A threonine in a loop of the transcription antitermination protein NusB, from the PVC group, is the most distinctive residue of the site considered here. The binder, a nanobody, is modelled against this loop and the neighbouring helices. All structures and effects on binding are computed rather than measured, and may be mistaken.

The target sequence is: MALNPHKMREIVFHLLYSSDFTQSGQEDSFSVLMQLHQVTKKNLYTAEAQAQEIRTQLPKIDQMISETAKEYEFDRIPRVERNLLRLGVFEIYFSTLPPKVAISEAVRLARKFASSESANFINAILDALYKNKLEGVQ

The starting nanobody is: EVQLVESGGGVVQPGGSLRLSCVASRITVSSVSMAWYRQTPGNQRDWLATITASGMIEYADSVKGRFTVSRDNAKNTVYLQMNSLRPEDTALYYCRDGKPDYWGQGTLVTVSS

Structure prediction before any mutation:
Amino acid sequence: MALNPHKMREIVFHLLYSSDFTQSGQEDSFSVLMQLHQVTKKNLYTAEAQAQEIRTQLPKIDQMISETAKEYEFDRIPRVERNLLRLGVFEIYFSTLPPKVAISEAVRLARKFASSESANFINAILDALYKNKLEGVQ
Amino acid sequence: EVQLVESGGGVVQPGGSLRLSCVASRITVSSVSMAWYRQTPGNQRDWLATITASGMIEYADSVKGRFTVSRDNAKNTVYLQMNSLRPEDTALYYCRDGKPDYWGQGTLVTVSS
Repeated sequence: MALNPHKMREIVFHLLYSSDFTQSGQEDSFSVLMQLHQVTKKNLYTAEAQAQEIRTQLPKIDQMISETAKEYEFDRIPRVERNLLRLGVFEIYFSTLPPKVAISEAVRLARKFASSESANFINAILDALYKNKLEGVQ
Repeated sequence: EVQLVESGGGVVQPGGSLRLSCVASRITVSSVSMAWYRQTPGNQRDWLATITASGMIEYADSVKGRFTVSRDNAKNTVYLQMNSLRPEDTALYYCRDGKPDYWGQGTLVTVSS
């Protein structure tokens, strides 16, 4: 059963967020997420596969965020915002999703899980990264 | 060099169905993000759908509910199943790989009575 893309992206965000804290087993995280989101194990394996794709690119993604947000130390960006930026950058640079869709979704999640101020911050950073992509910069 | 070859286009009546195929070479379709686009004369290419390496799928609002993306990893092929076709779906249809940005040559779909 295919889950709504907005919900799948939300689960991917939660999986990225949780791995910042622990190297704990997937089973503990899945059990909690299945109960909270009322989703199947298959949906979670699909979301985890996406999260793993993002994780393989994190060194490059984090560098791109750091270079774009020059006035911020990367490690001081709050965890919610940091992982939403990671998700957004991945979708802009490593996916065939239109960048404006990726930005809109990251902003939506920021409003849901953080604040309007966080949403504005994420929008500004991702928009700058999108402009760099248009210029052919990696 | 990556090559993407679209096929399955043709002439159908409104309300009809077609299945487009995109056969990839020099890449594995399950290892990259793949997308479908279409283009009418004088217009930019319109995004229709994306399927990620992990299998997550997203559709443009204009085709949601009528079009379905799938893939067959054994044949290294991505499909676009198009149902309930309308005259405004008449276009040249392309598949795309975003790593780096590769496009096929396109397959023509004409919807007319």

Residues are numbered sequentially along each chain, not by an antibody convention. Each design makes one replacement in the working design, the best nanobody so far, and is compared with it.

## Glu58Gln in CDR2

The first design replaces the binder's Glu58, which lies against the target's Pro5 and Leu97 and forms a salt bridge with its Arg9. Glu58Gln is predicted to improve binding, and it enters the working design.

Glutamine keeps the packing and meets Arg9 with a hydrogen bond instead. A neutral amide of the same reach may be easier to bury beside proline and leucine than a carboxylate.

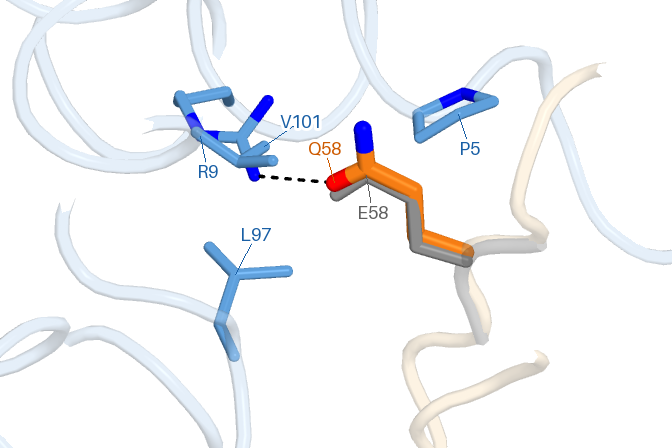
Glu58Gln, with the old side chain in gray, the new one in orange, and the target's Pro5, Arg9, Leu97 and Val101 in blue. Throughout, dashed lines are the polar contacts of just the one model drawn; the text goes by what most predictions agree on, which may be fewer bonds.

## Gly55Ser in CDR2

The binder's Gly55 only grazes the target's Thr46. What Gly55Ser does in the prediction, basically, is reduce binding, so glycine stays.

Serine finds no lasting contact with the target. The contacts say little about the loss, although glycine may permit a backbone turn that serine makes less comfortably.

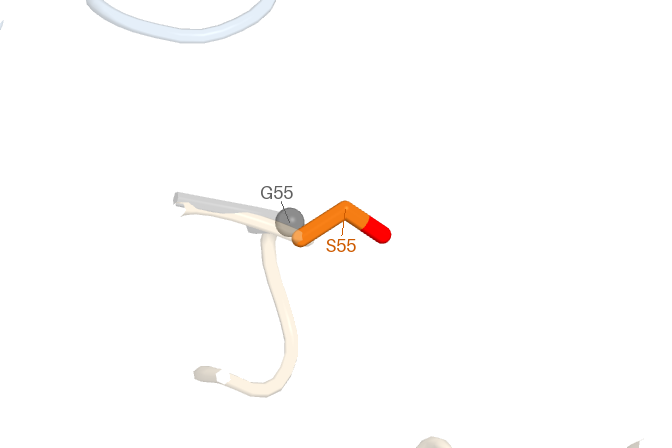
Gly55Ser, with no target residue near enough to be drawn.

## Met56Phe in CDR2

Met56 of the binder rests against Met8, Val12 and Gln50 in the target's helices. What Met56Phe produces is much weaker predicted binding, and the replacement is dropped.

The variant cannot be placed reliably on the target, leaving no new contacts to examine. Phenylalanine preserves the nonpolar character of methionine, so that property alone appears insufficient here.

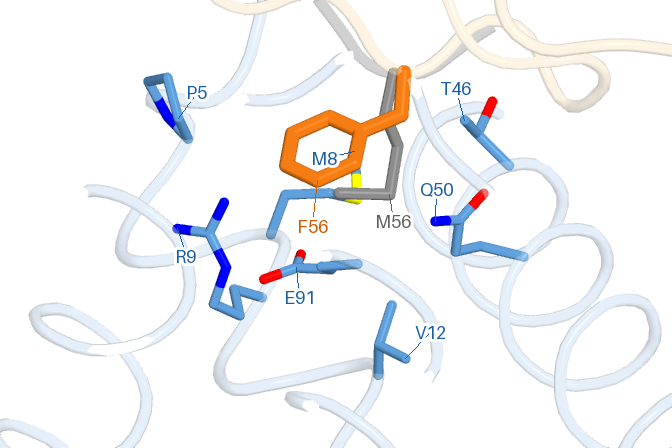
Met56Phe beside the target's Pro5, Met8, Arg9, Val12, Thr46, Gln50 and Glu91.

## Met56Trp in CDR2

This design exchanges the same methionine, with its contacts to the target's Met8, Val12 and Gln50, for tryptophan. Provided Met56Trp is present, the binder's hold on the target is expected to tighten. The working design now carries Gln58 and Trp56.

Tryptophan keeps Met8 and Gln50, gives up Val12, and reaches the target's Pro5 and Arg9. Elsewhere, the binder's framework residue Tyr37 gains a hydrogen bond to the backbone of the target's Thr96. The broad indole probably covers this patch well, since proline and arginine both pack readily against aromatic faces. Why the smaller ring of phenylalanine fares so differently remains unexplained.

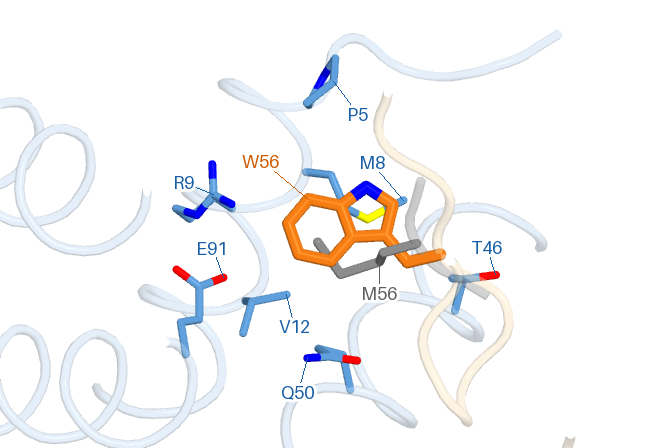
Met56Trp beside the target's Pro5, Met8, Arg9, Val12, Thr46, Gln50 and Glu91.

## Trp56Glu in CDR2

Glutamate is next tried in place of the binder's Trp56, which covers the target's Pro5, Met8, Arg9 and Gln50. Trp56Glu probably impairs binding severely, according to the model, and tryptophan is retained.

No dependable arrangement of the complex emerges. Glutamate could in principle pair with Arg9, but it removes a broad packing surface and brings charge to a partly nonpolar patch, which may cost more than such a pairing returns.

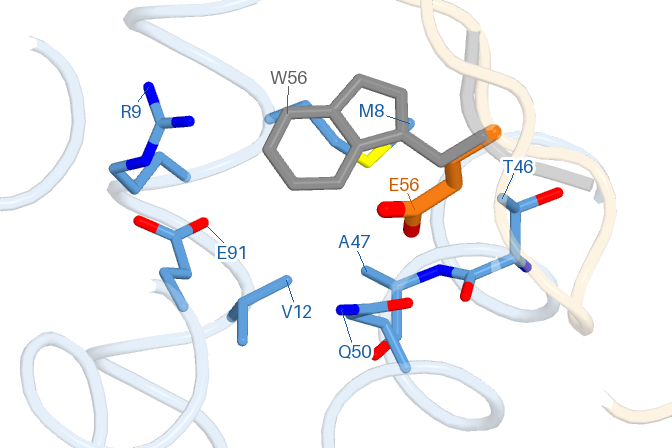
Trp56Glu laid onto the earlier design's pose, with the target's Met8, Arg9, Val12, Thr46, Ala47, Gln50 and Glu91.

## Ser33Thr in CDR1

The binder's Ser33 sits against the target's Ser95 and Thr96, hydrogen bonding to both the side chain and the backbone of the latter. What Ser33Thr does is sharply reduce predicted binding, so serine remains.

The model cannot settle on a position for this variant. Threonine keeps the hydroxyl and adds only a methyl group, which suggests that there is too little room against the target loop for even a small branch.

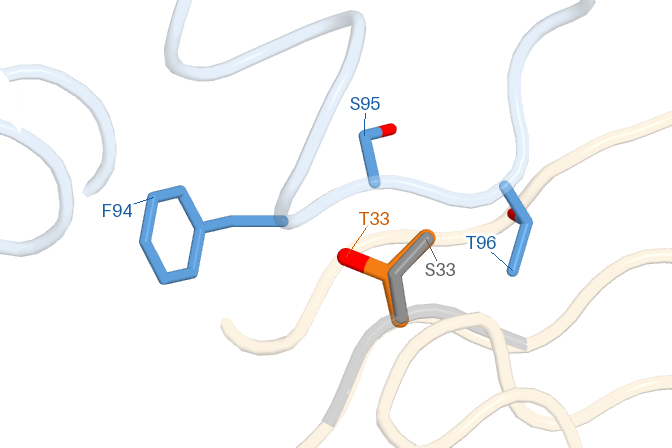
Ser33Thr laid onto the earlier design's pose, with the target's Phe94, Ser95 and Thr96.

## Ser54Asn in CDR2

Ser54 of the binder touches the target's Ala49 and Gln50 and forms a hydrogen bond with Gln50. The computed result of Ser54Asn is weaker binding, and it is not carried forward.

Asparagine preserves these contacts and adds a backbone hydrogen bond to the target's Glu53. However, the binder's Thr52 loses both its packing and its hydrogen bond with Gln50. The larger side chain may shift CDR2, so that a local gain comes at a neighbour's expense.

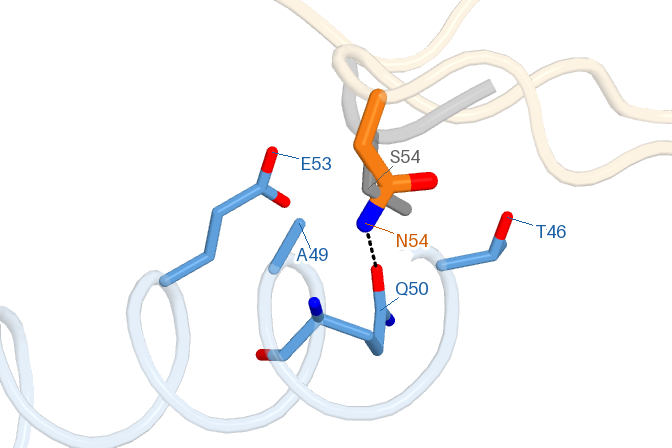
Ser54Asn beside the target's Thr46, Ala49, Gln50 and Glu53.

## Ala53Arg in CDR2

The binder's Ala53 makes only glancing contact with the target's Glu53. With Ala53Arg present, the binder's hold is predicted to loosen, and alanine is kept.

Arginine does lie against Glu53 and forms a salt bridge with it, so the contacts do not account for the result. The pairing may simply fail to repay the cost of ordering a long side chain and drawing both charges away from water.

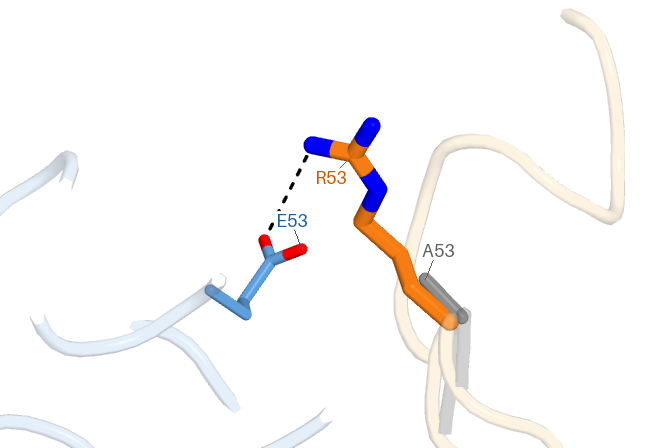
Ala53Arg beside the target's Glu53.

## Thr50Tyr in CDR2

Thr50 of the binder forms a hydrogen bond with the target's Thr96. Thr50Tyr is predicted to impair binding greatly, and the working design is unchanged.

The variant has no trustworthy placement on the target. Tyrosine still offers a hydroxyl, but at the far end of a bulky ring, where it is unlikely to reproduce the short interaction that threonine makes.

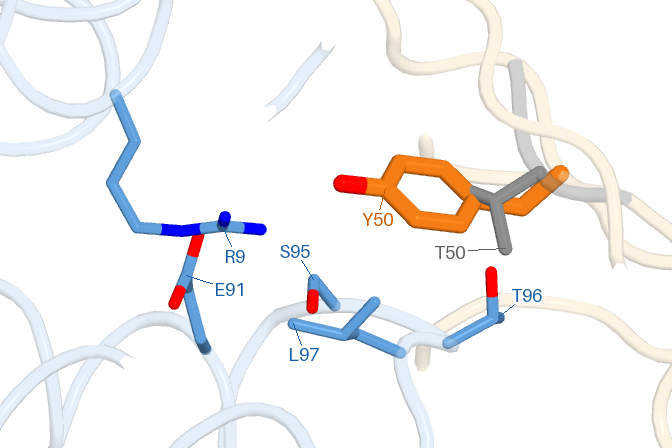
Thr50Tyr beside the target's Arg9, Glu91, Ser95, Thr96 and Leu97.

## Ser33Arg in CDR1

This design returns to the binder's Ser33, which adjoins the target's Ser95 and hydrogen bonds to its Thr96. What Ser33Arg does in the model is reduce binding drastically, and it is set aside.

The predicted complex is too uncertain to yield contacts. Arginine and threonine differ greatly in chemistry, yet both are larger than serine, so a shortage of space would explain both results.

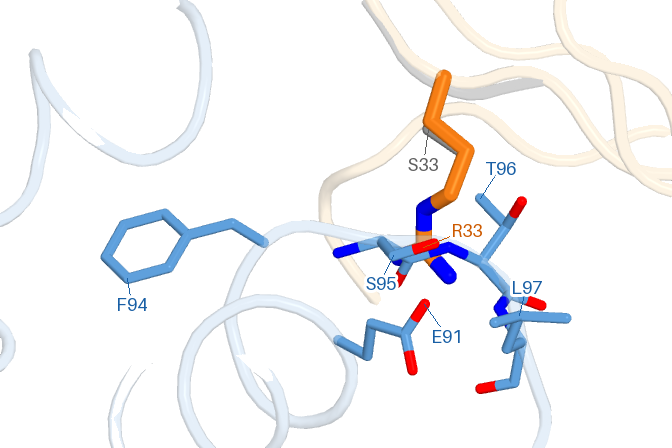
Ser33Arg laid onto the earlier design's pose, with the target's Glu91, Phe94, Ser95, Thr96 and Leu97.

## Thr50Met in CDR2

Here methionine takes the place of the binder's Thr50, a hydrogen-bond partner of the target's Thr96. What Thr50Met produces is far weaker modelled binding, so threonine stays.

Methionine lies against the target's Thr96 and Leu97 but loses the hydrogen bond. The binder's Trp47 gains a bond to the Thr96 backbone, while its Met34 backbone and Tyr37 lose their bonds to that residue and its Arg96 no longer touches it. Together with the tyrosine result, this suggests that a larger side chain at position 50 disturbs the seating of the target loop.

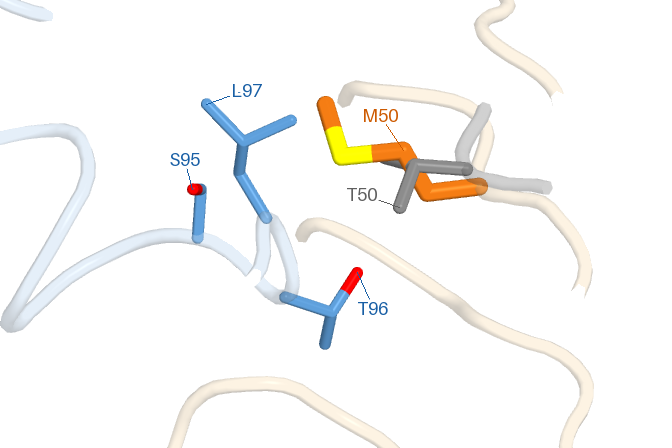
Thr50Met beside the target's Ser95, Thr96 and Leu97.

## Gly98Arg in CDR3

The binder's Gly98 brushes the target's Tyr93, Ser95 and Thr96. If Gly98Arg is present, the binder's hold is expected to loosen greatly, and glycine is retained.

The model offers no reliable geometry for the complex. The light contact made by glycine need not imply free space: arginine may crowd the target loop, or CDR3 may need a backbone shape that favors glycine.

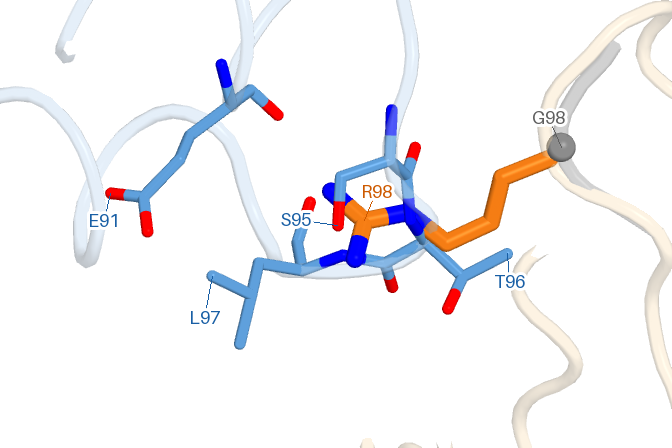
Gly98Arg laid onto the earlier design's pose, with the target's Glu91, Ser95, Thr96 and Leu97.

## Gln58Asp in CDR2

In the working design, the binder's Gln58 rests on the target's Pro5 and hydrogen bonds to its Arg9. Gln58Asp is computed to impair binding severely, and glutamine remains.

Where this variant sits on the target is left unresolved. Negative charge alone is an unlikely cause, since the original glutamate forms a salt bridge here. Aspartate is one methylene shorter, and may be unable to reach Arg9 while maintaining the packing.

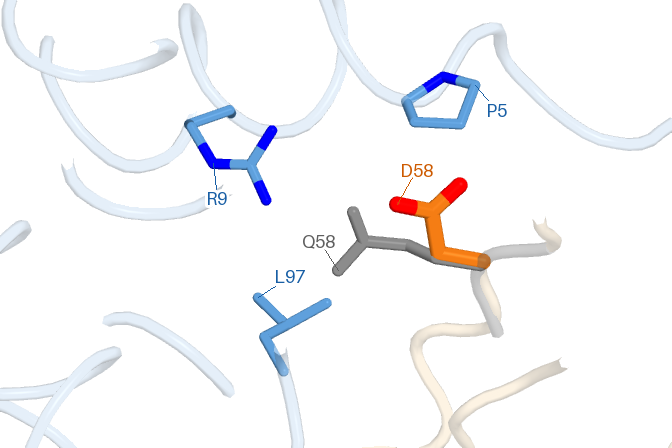
Gln58Asp laid onto the earlier design's pose, with the target's Pro5, Arg9 and Leu97.

## Ala35Asn in CDR1

Ala35 of the binder lies directly against the target's Thr96. The predicted effect of Ala35Asn is a steep reduction in binding, and the replacement is discarded.

No well-defined complex results. The alanine methyl probably lines a snug recess for Thr96, where a larger amide would lack either room or suitable hydrogen-bond partners.

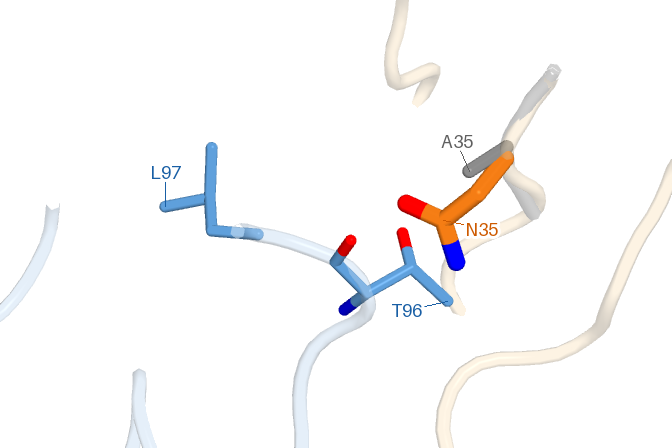
Ala35Asn laid onto the earlier design's pose, with the target's Thr96 and Leu97.

## Thr52Gln in CDR2

The binder's Thr52 touches the target's Gln50 and forms a hydrogen bond with it. What Thr52Gln produces is much tighter predicted binding, and it joins Gln58 and Trp56 in the working design.

Glutamine lies against Gln50 without the hydrogen bond, and the binder's Ala53 now settles against the target's Glu53. The longer, unbranched side chain may let CDR2 fit the helix more closely, although these modest changes do not fully explain so large a gain. The result also suggests that, in the Ser54Asn design, the lost hydrogen bond from Thr52 need not be the cause of the decline.

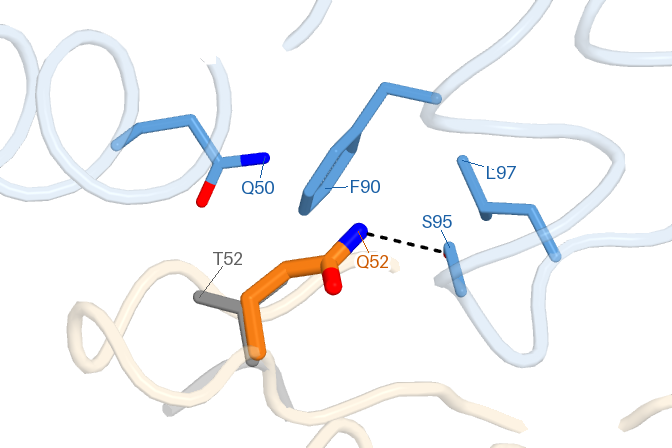
Thr52Gln beside the target's Gln50, Phe90, Ser95 and Leu97.

## Ser31Gly in CDR1

Ser31 of the binder has no consistent contact with the target. With Ser31Gly present, the binder's hold is expected to stay about the same, and the working design keeps serine.

Glycine likewise makes no lasting contact, as befits a position that appears to lie outside the interface.

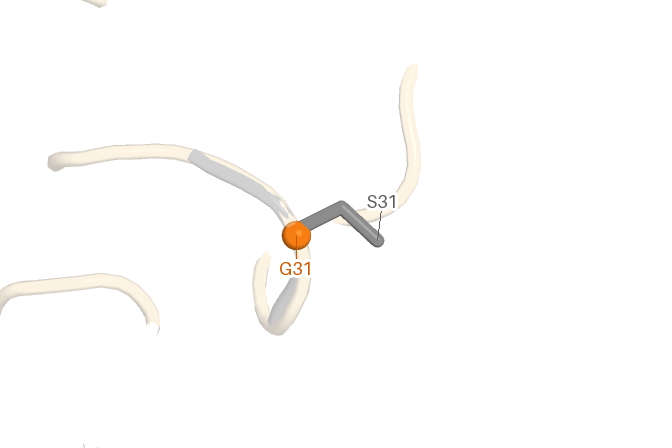
Ser31Gly, with no target residue near enough to be drawn.

## What the target asks of a binder

The best design overall carries Thr52Gln, Met56Trp and Glu58Gln, all in CDR2. It is predicted to bind far better than the starting nanobody, and its interface is modelled with confidence.

Its sequence is: EVQLVESGGGVVQPGGSLRLSCVASRITVSSVSMAWYRQTPGNQRDWLATIQASGWIQYADSVKGRFTVSRDNAKNTVYLQMNSLRPEDTALYYCRDGKPDYWGQGTLVTVSS

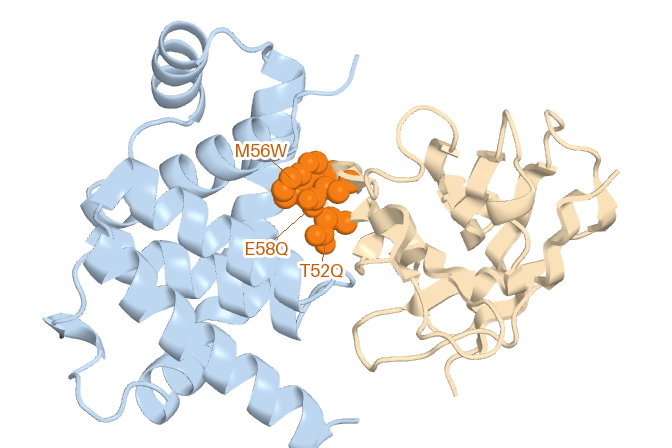
The whole final complex, with the target in pale blue, the binder in pale orange, and the side chains that differ from the start as orange spheres.

The predictions favor a close-fitting, polar recess around the target's Thr96. The binder's Ser33, Thr50, Tyr37 and Met34 backbone supply its hydrogen bonds, Ala35 and Arg96 flank the threonine, and Trp47 covers the target's adjacent Leu97 and Pro98. The binder's Arg96 also lies near the like charge of the target's Lys133, a possible liability that remains untested. Small residues are preferred here: serine at binder position 33, alanine at 35, threonine at 50 and glycine at 98. Every enlargement tried at these positions brings a large predicted loss.

The target's helices offer more scope. The predictions favor tryptophan at binder position 56, spread over the target's Pro5, Met8, Arg9 and Gln50, and a neutral glutamine at 58, long enough to reach Arg9. They also favor glutamine at 52 against the target's Gln50, with Ala53, Ser54 and Gly55 of the binder left small. They argue against phenylalanine or glutamate at 56, aspartate at 58, and enlarging positions 53 or 54 merely to gain a salt bridge or hydrogen bond with the target's Glu53.